# Fitting a nanobody to an ACT domain-containing protein

An aspartate on a strand of the target stands out at this site: it forms a salt bridge with an arginine of the starting nanobody and a hydrogen bond with a tyrosine. The target is an ACT domain-containing protein from Actinokineospora.

Target sequence: MPKYAKAAAKPRNFAIILAGHVTADGIVKIIGALRAIGPGPVTQQPDHILARITWNTGLADLANLKLKLEAAAEERDAVDEIDLLG

Starting nanobody: QVQLVESGGGLVQAGGTLKLSCAASGSTSNIVVEAWYRQAPGKQRELVASINRGGRIYYADSVKGRFTISKDNAENTLYLRMNSLKPEDTAVYYCKALVRERYSYNSYWGQGTQVTVSS

This is the structural model for those sequences.
Amino acid sequence: MPKYAKAAAKPRNFAIILAGHVTADGIVKIIGALRAIGPGPVTQQPDHILARITWNTGLADLANLKLKLEAAAEERDAVDEIDLLG
Amino acid sequence: QVQLVESGGGLVQAGGTLKLSCAASGSTSNIVVEAWYRQAPGKQRELVASINRGGRIYYADSVKGRFTISKDNAENTLYLRMNSLKPEDTAVYYCKALVRERYSYNSYWGQGTQVTVSS
């Protein structure tokens, strides 16, 4: 019998640490991708984005989020790190 | 709190070399990205090079192959070695640290150091 899934994931606060070379167009695309994930607020700061989204918090899941956002930006290495704030 | 103190700027002939230093003090264990930016007269501040806490490095295309960023973690000092300097590298160079604080991120900047490359 398969194990039951954990309780449904809920929104968490993330910081997306942007590479300094990322363009304004790349940032717009990253923000769009974050908004497509969920309805929570997305706030641009000078060198990072704060987002409240529902995303799994395991290491592989954060790596997958990073890849998704970099693909959206269409800029190599556009995201330095994704950090779970709570 | 993080304080950044830059040194090593100056006047140099084209083709010359300079090494910039940025000594970090305070709560340095939570620095996630360190970078060098520059601002030439009449231009916006631009990224020159960065290094994240995992050691991943990025360079602006205009400096690749000529500039090297490095970090001495024991001394909490960020370096920028600038070789084959050109007049277009003339700018104020700034050190920046992005720091994770309890519930936020904050950026700290050095005072800037002038680099002038003469023909």

All structures and outcomes here are computed, and nothing is measured in a laboratory. Numbering is sequential along each chain and follows no antibody scheme. Residues belong to the nanobody unless marked as the target's. Each mutant is built on and compared with the best design so far, called the working design.

## V33Y and L98F

Q: What do aromatic rings at CDR1 position 33 and CDR3 position 98 do?

A: V33Y with L98F is disfavored by the calculation. V33 grazes target I17 and D80, and L98 rests against target D47. The mutant has no reliable pose. The rings may crowd the interface, but neither can be blamed alone.

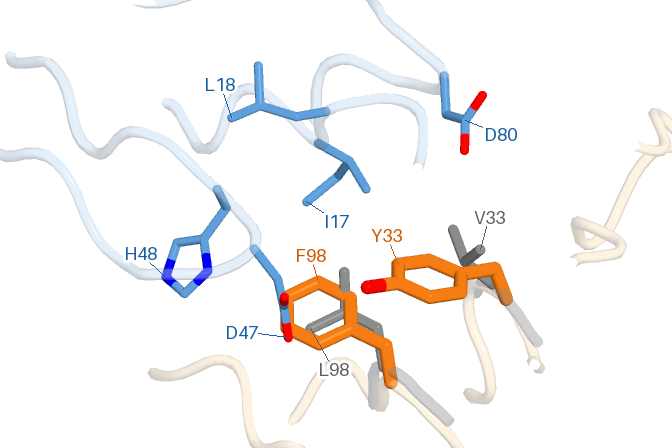
V33Y and L98F near target I17, D47, H48 and D80, with old side chains gray, new ones orange and target residues blue. Throughout, dashed lines are the polar contacts of just the one model drawn; the description keeps to bonds found in a majority of the models.

## I57T and L98I

Q: How do two beta-branched replacements fare?

A: I57T with L98I is predicted to be harmful. I57, in CDR2, has no consistent partner, whereas L98 meets target D47. That makes L98I the likelier cause, although the model cannot place this mutant well enough to show why.

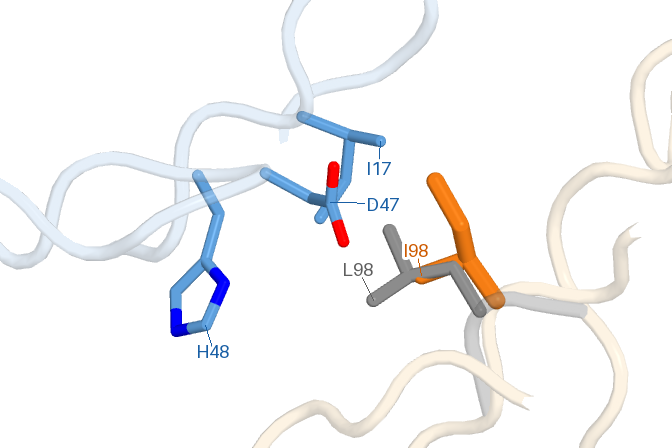
L98I beside target I17, D47 and H48.

## Y58R and R100D

Q: What if CDR2 gains a positive charge and CDR3 has one reversed?

A: The predicted effect of Y58R with R100D is negative. Y58 lies against target H21, while R100 contacts target L85 and forms a salt bridge with target D83. An aspartate could repel that partner, but the new pose is uncertain and Y58R may also contribute.

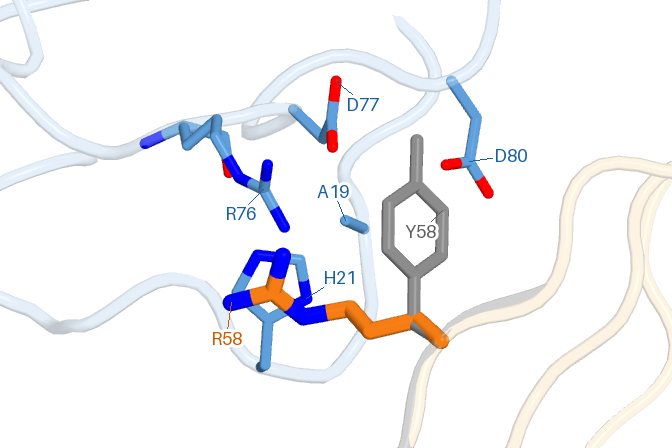
Y58R overlaid on the earlier pose, near target A19, H21, D77 and D80.

## V32I and Y105S

Q: What follows from enlarging position 32 and shrinking position 105?

A: The mutant with V32I and Y105S is less likely to bind, by the model. V32 only brushes target E81. Y105, in CDR3, covers target A15, I17 and H48 and hydrogen-bonds to target D83. No dependable pose emerges, plausibly because serine cannot fill the ring's place.

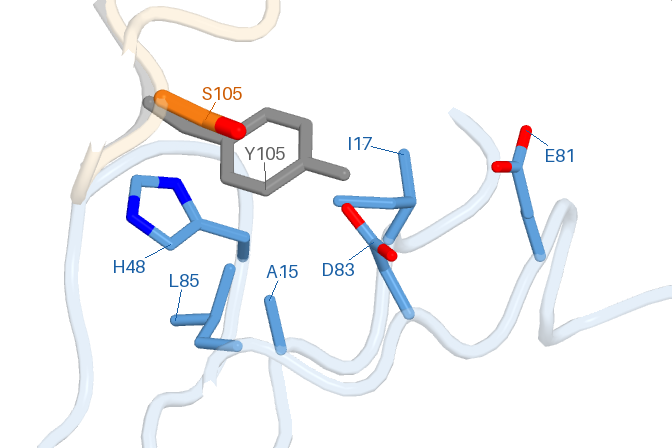
Y105S overlaid on the earlier pose, among target A15, I17, H48 and D83.

## Y105D

Q: How does aspartate compare with tyrosine at position 105?

A: Y105D is predicted to destabilize the complex. It removes the ring from target A15, I17 and H48, and the model finds no convincing arrangement. A short acid probably suits neither this largely nonpolar patch nor the neighboring target D83.

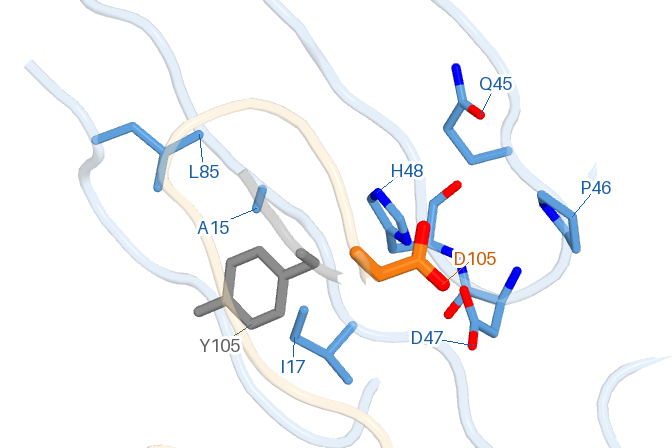
Y105D overlaid on the earlier pose, with target A15, I17, D47 and H48.

## V33T

Q: What does exchanging a methyl group for a hydroxyl do in CDR1?

A: V33T is strongly favored by the calculation and enters the working design. Valine lightly touches target I17 and D80, and threonine keeps only the first of these. A similarly sized polar group may sit more comfortably near an acid, but the contacts do not explain so large a gain.

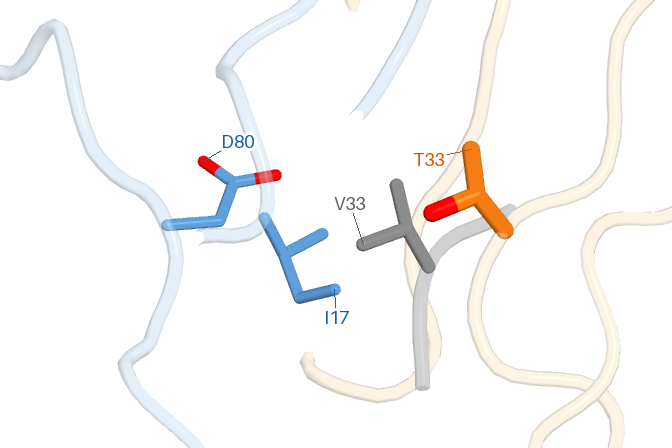
V33T beside target I17 and D80.

## V32A and S104T

Q: What if position 32 gets smaller and position 104 gains a methyl group?

A: V32A with S104T is predicted to be helpful, and both are carried forward. A32 still brushes target E81. T104 now skims target L50 and L85, where serine had no regular contact, and L98 gains packing against target H48. CDR3 may settle more closely, though either mutation could be responsible.

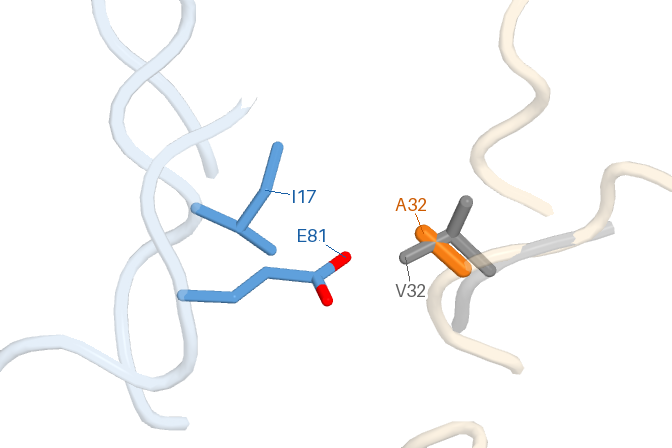
V32A beside target I17 and E81.

## R100S and Y103F

Q: How does CDR3 respond to serine at 100 and phenylalanine at 103?

A: The calculation disfavors R100S with Y103F. R100 supplies a salt bridge to target D83, packing against target L85 and a hydrogen bond to the backbone of target L84. Serine retains only a faint touch on target D83. F103 comes to rest on target G86, but the loss of the arginine probably matters more.

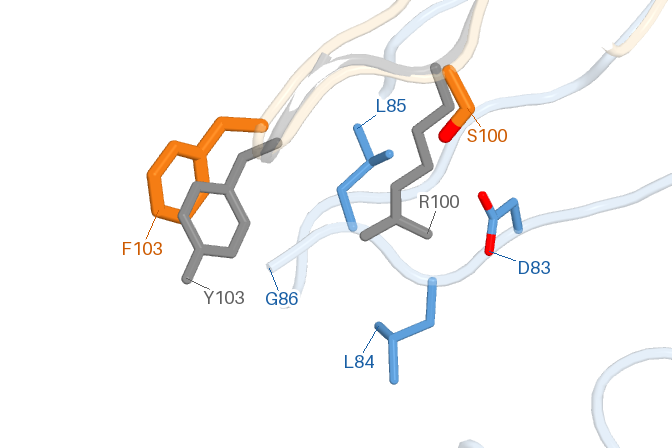
R100S and Y103F along target D83, L84, L85 and G86.

## L98I and Y103G

Q: What happens with isoleucine at 98 and glycine at 103?

A: L98I with Y103G has a large negative predicted effect. Leucine reaches target I17, D47 and H48, but isoleucine keeps only target D47. Y58 also loses its packing against target G20, as does R100 against target L85. Position 103 still grazes target L85. Branching nearer the backbone may fit poorly at 98, and glycine may loosen the loop.

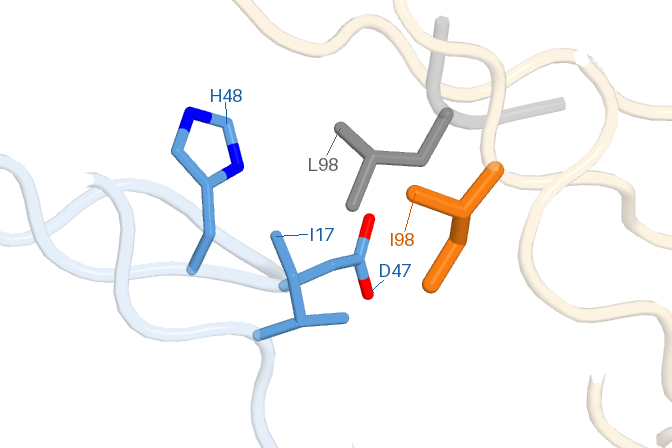
L98I with target I17, D47 and H48.

## Y103F and T104H

Q: What do phenylalanine and histidine do side by side in CDR3?

A: Y103F with T104H makes binding less likely, by the model. F103 sits more firmly against target L85 than tyrosine does. However, H104 lacks threonine's light contact with target L50, and L98 loses target H48. The bulkier histidine may shift the loop, although its effect is not isolated.

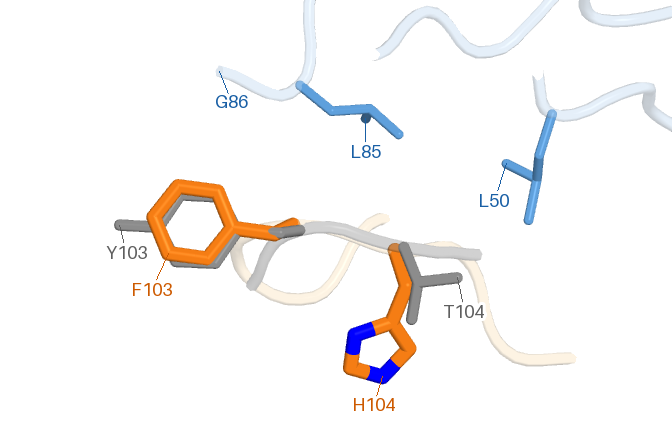
Y103F and T104H near target L50, L85 and G86.

## R56Y and Y103I

Q: How do tyrosine at 56 and isoleucine at 103 fare together?

A: R56Y with Y103I is predicted to be harmful. R56, in CDR2, forms salt bridges with target D77 and D80, whereas tyrosine leans on target H21. Position 103 keeps its slight contact with target L85, so the lost charge pairing is the likelier explanation.

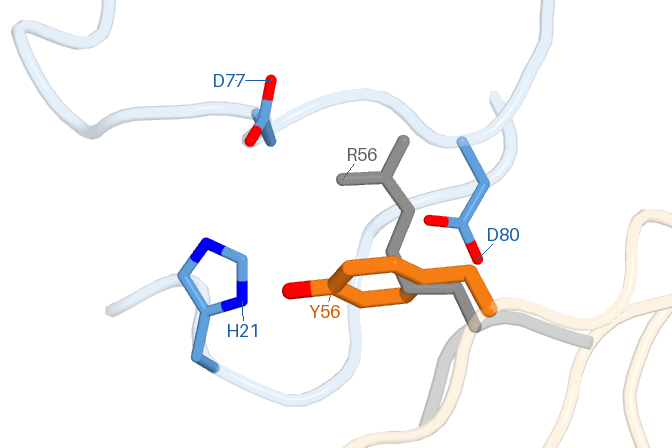
R56Y near target H21, D77 and D80.

## Y58S and Y103F

Q: What if one tyrosine becomes serine and another phenylalanine?

A: Y58S with Y103F is predicted to be harmless but brings no gain, so the working design stays. Like tyrosine, S58 lies against target G20 and H21, and it adds hydrogen bonds to that histidine's backbone and side chain. These may compensate for the missing ring. Position 103 still just reaches target L85.

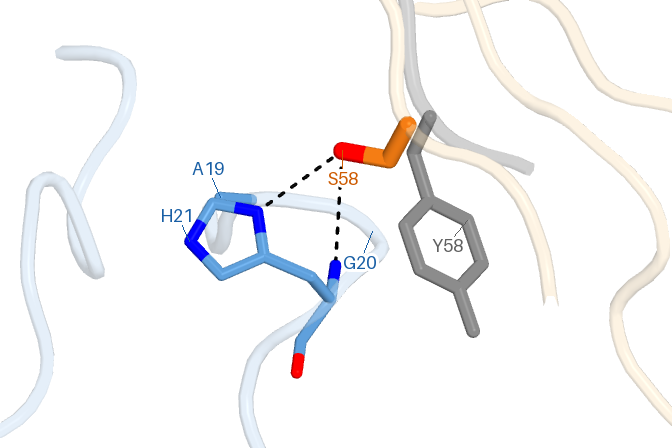
Y58S beside target A19, G20 and H21.

## S50D

Q: What does an acid at CDR2 position 50 do?

A: S50D leaves the prediction about the same and is not adopted here. Serine and aspartate both skim target G20. Y103 gains packing against target L85 and S107 a hydrogen bond to target D47, so added contacts need not mean a better prediction.

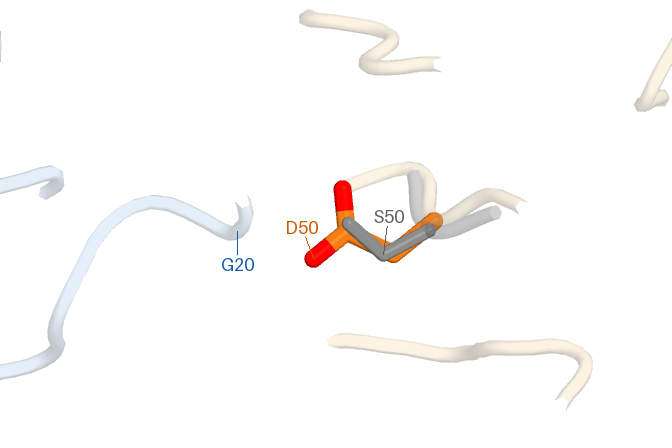
S50D beside target G20.

## Y58Q and Y105R

Q: How do long polar side chains compare with the tyrosines at 58 and 105?

A: Y58Q with Y105R is strongly disfavored by the calculation. Y58 meets target G20 and H21, and Y105 spans target A15, I17, H48, D83 and L85. The mutant cannot be placed reliably. Arginine might pair with target D83, but it is probably a poor substitute for a flat ring, and Y58Q may add to the cost.

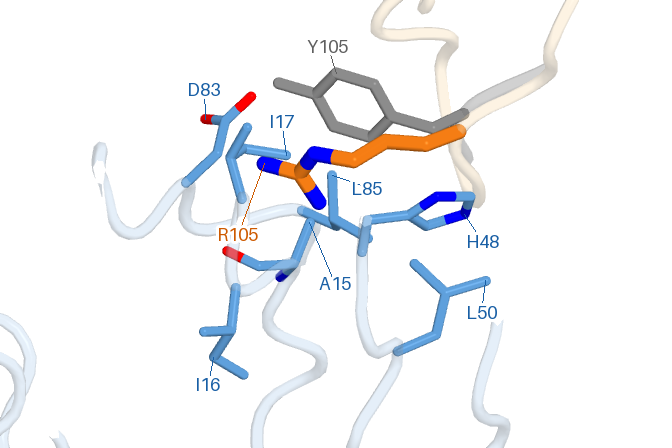
Y105R overlaid on the earlier pose, among target A15, I17, H48, D83 and L85.

## Y105W

Q: What does a larger aromatic ring do at position 105?

A: Y105W is predicted to destabilize the complex greatly. Tryptophan keeps most of tyrosine's contacts, including a hydrogen bond to target D83, but loses target L85. Elsewhere, Y58 loses target G20 and L98 loses target H48, although S107 gains a hydrogen bond to target D47. The larger ring may nudge the whole nanobody out of position.

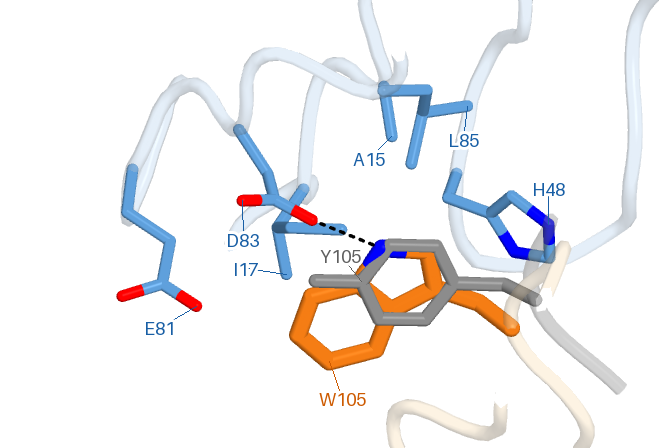
Y105W among target A15, I17, H48, D83 and L85.

## A32V and S107T

Q: What if valine returns to position 32 while 107 becomes threonine?

A: With A32V and S107T, the nanobody is far less likely to bind, by the model. Alanine grazes target E81, whereas valine presses against target I17. Position 107, in CDR3, stays in light contact with target D47. Added bulk is a possible cause, but these small contact changes do not account for the size of the drop.

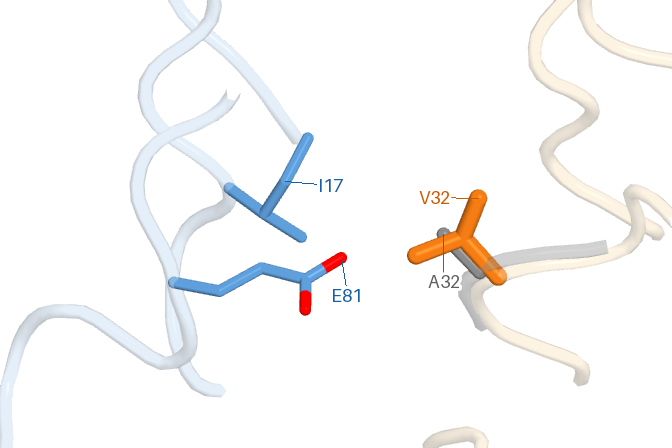
A32V beside target I17 and E81.

## S50D and N52S

Q: How does aspartate at 50 fare alongside serine at 52?

A: The predicted effect of S50D with N52S is positive, and both join the working design. Position 50 still skims target G20. N52 lies against target D80 and hydrogen-bonds to it, while serine hardly reaches it. Since S50D alone is neutral, the gain appears to need N52S, by itself or through the pairing. The reduced contact does not explain the improvement.

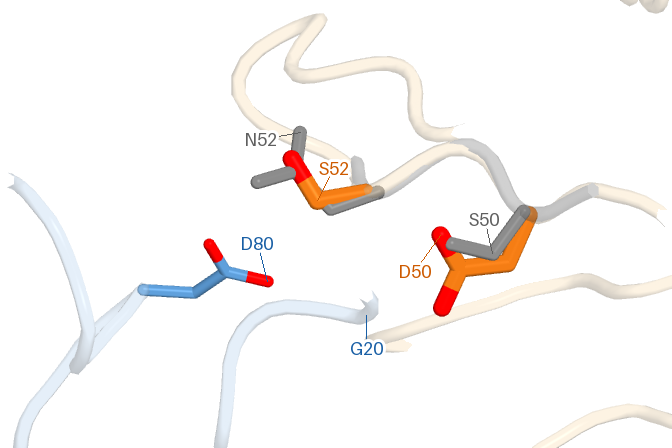
S50D and N52S near target G20 and D80.

## R53Y and S107N

Q: What do tyrosine at 53 and asparagine at 107 do?

A: R53Y with S107N is predicted to be very harmful. R53, in CDR2, forms a salt bridge with target E81, while tyrosine finds no lasting partner. N107 turns a faint contact with target D47 into a hydrogen bond. The lost salt bridge may dominate, although extra bulk at 107 could also hurt.

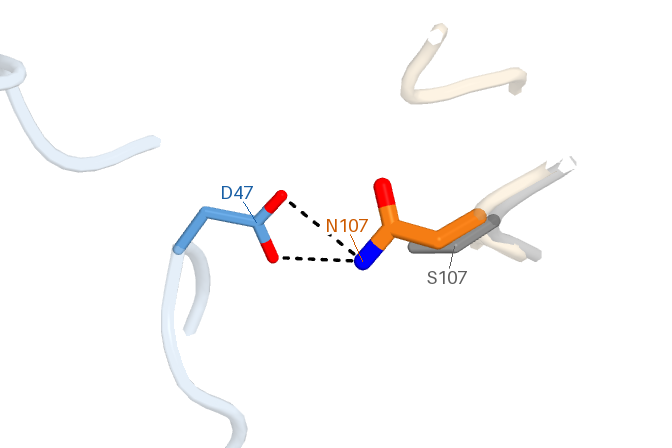
S107N beside target D47.

## The resulting design

The best design overall carries V32A, V33T, S50D, N52S and S104T. The calculation favors it far above the start and models its interface with confidence.

Final nanobody: QVQLVESGGGLVQAGGTLKLSCAASGSTSNIATEAWYRQAPGKQRELVADISRGGRIYYADSVKGRFTISKDNAENTLYLRMNSLKPEDTAVYYCKALVRERYTYNSYWGQGTQVTVSS

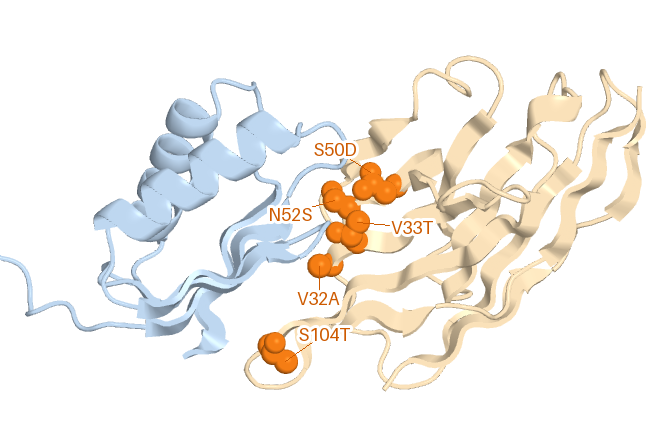
The whole final complex, with the target pale blue, the nanobody pale orange and side chains that differ from the start as orange spheres.

## What this target wants from a binder

The predictions favor tyrosine at 105, spread over target A15, I17, H48 and L85 and hydrogen-bonded to target D83. Aspartate and tryptophan are each disfavored there on their own. Leucine appears to suit position 98, against target I17, D47 and H48, although its replacements all come paired with other mutations.

Around this patch, the favored design meets acids with bases: R53 with target E81, R56 with target D80, K96 with target D47 and R100 with target D83. Every mutant that removes one of these arginines is disfavored, always alongside a second change. Framework L47 rests on target G20, and Y58 on target G20 and H21. Serine is tolerated at 58 together with Y103F, while L47 and K96 are untested.

The predicted gains come from small side chains that only lightly touch the target: most clearly threonine at 33, then alanine at 32 with threonine at 104, and aspartate at 50 with serine at 52. The predictions argue against replacing Y105, reshaping L98 or giving up the salt bridges and, less certainly, against adding bulk at 32 or 107.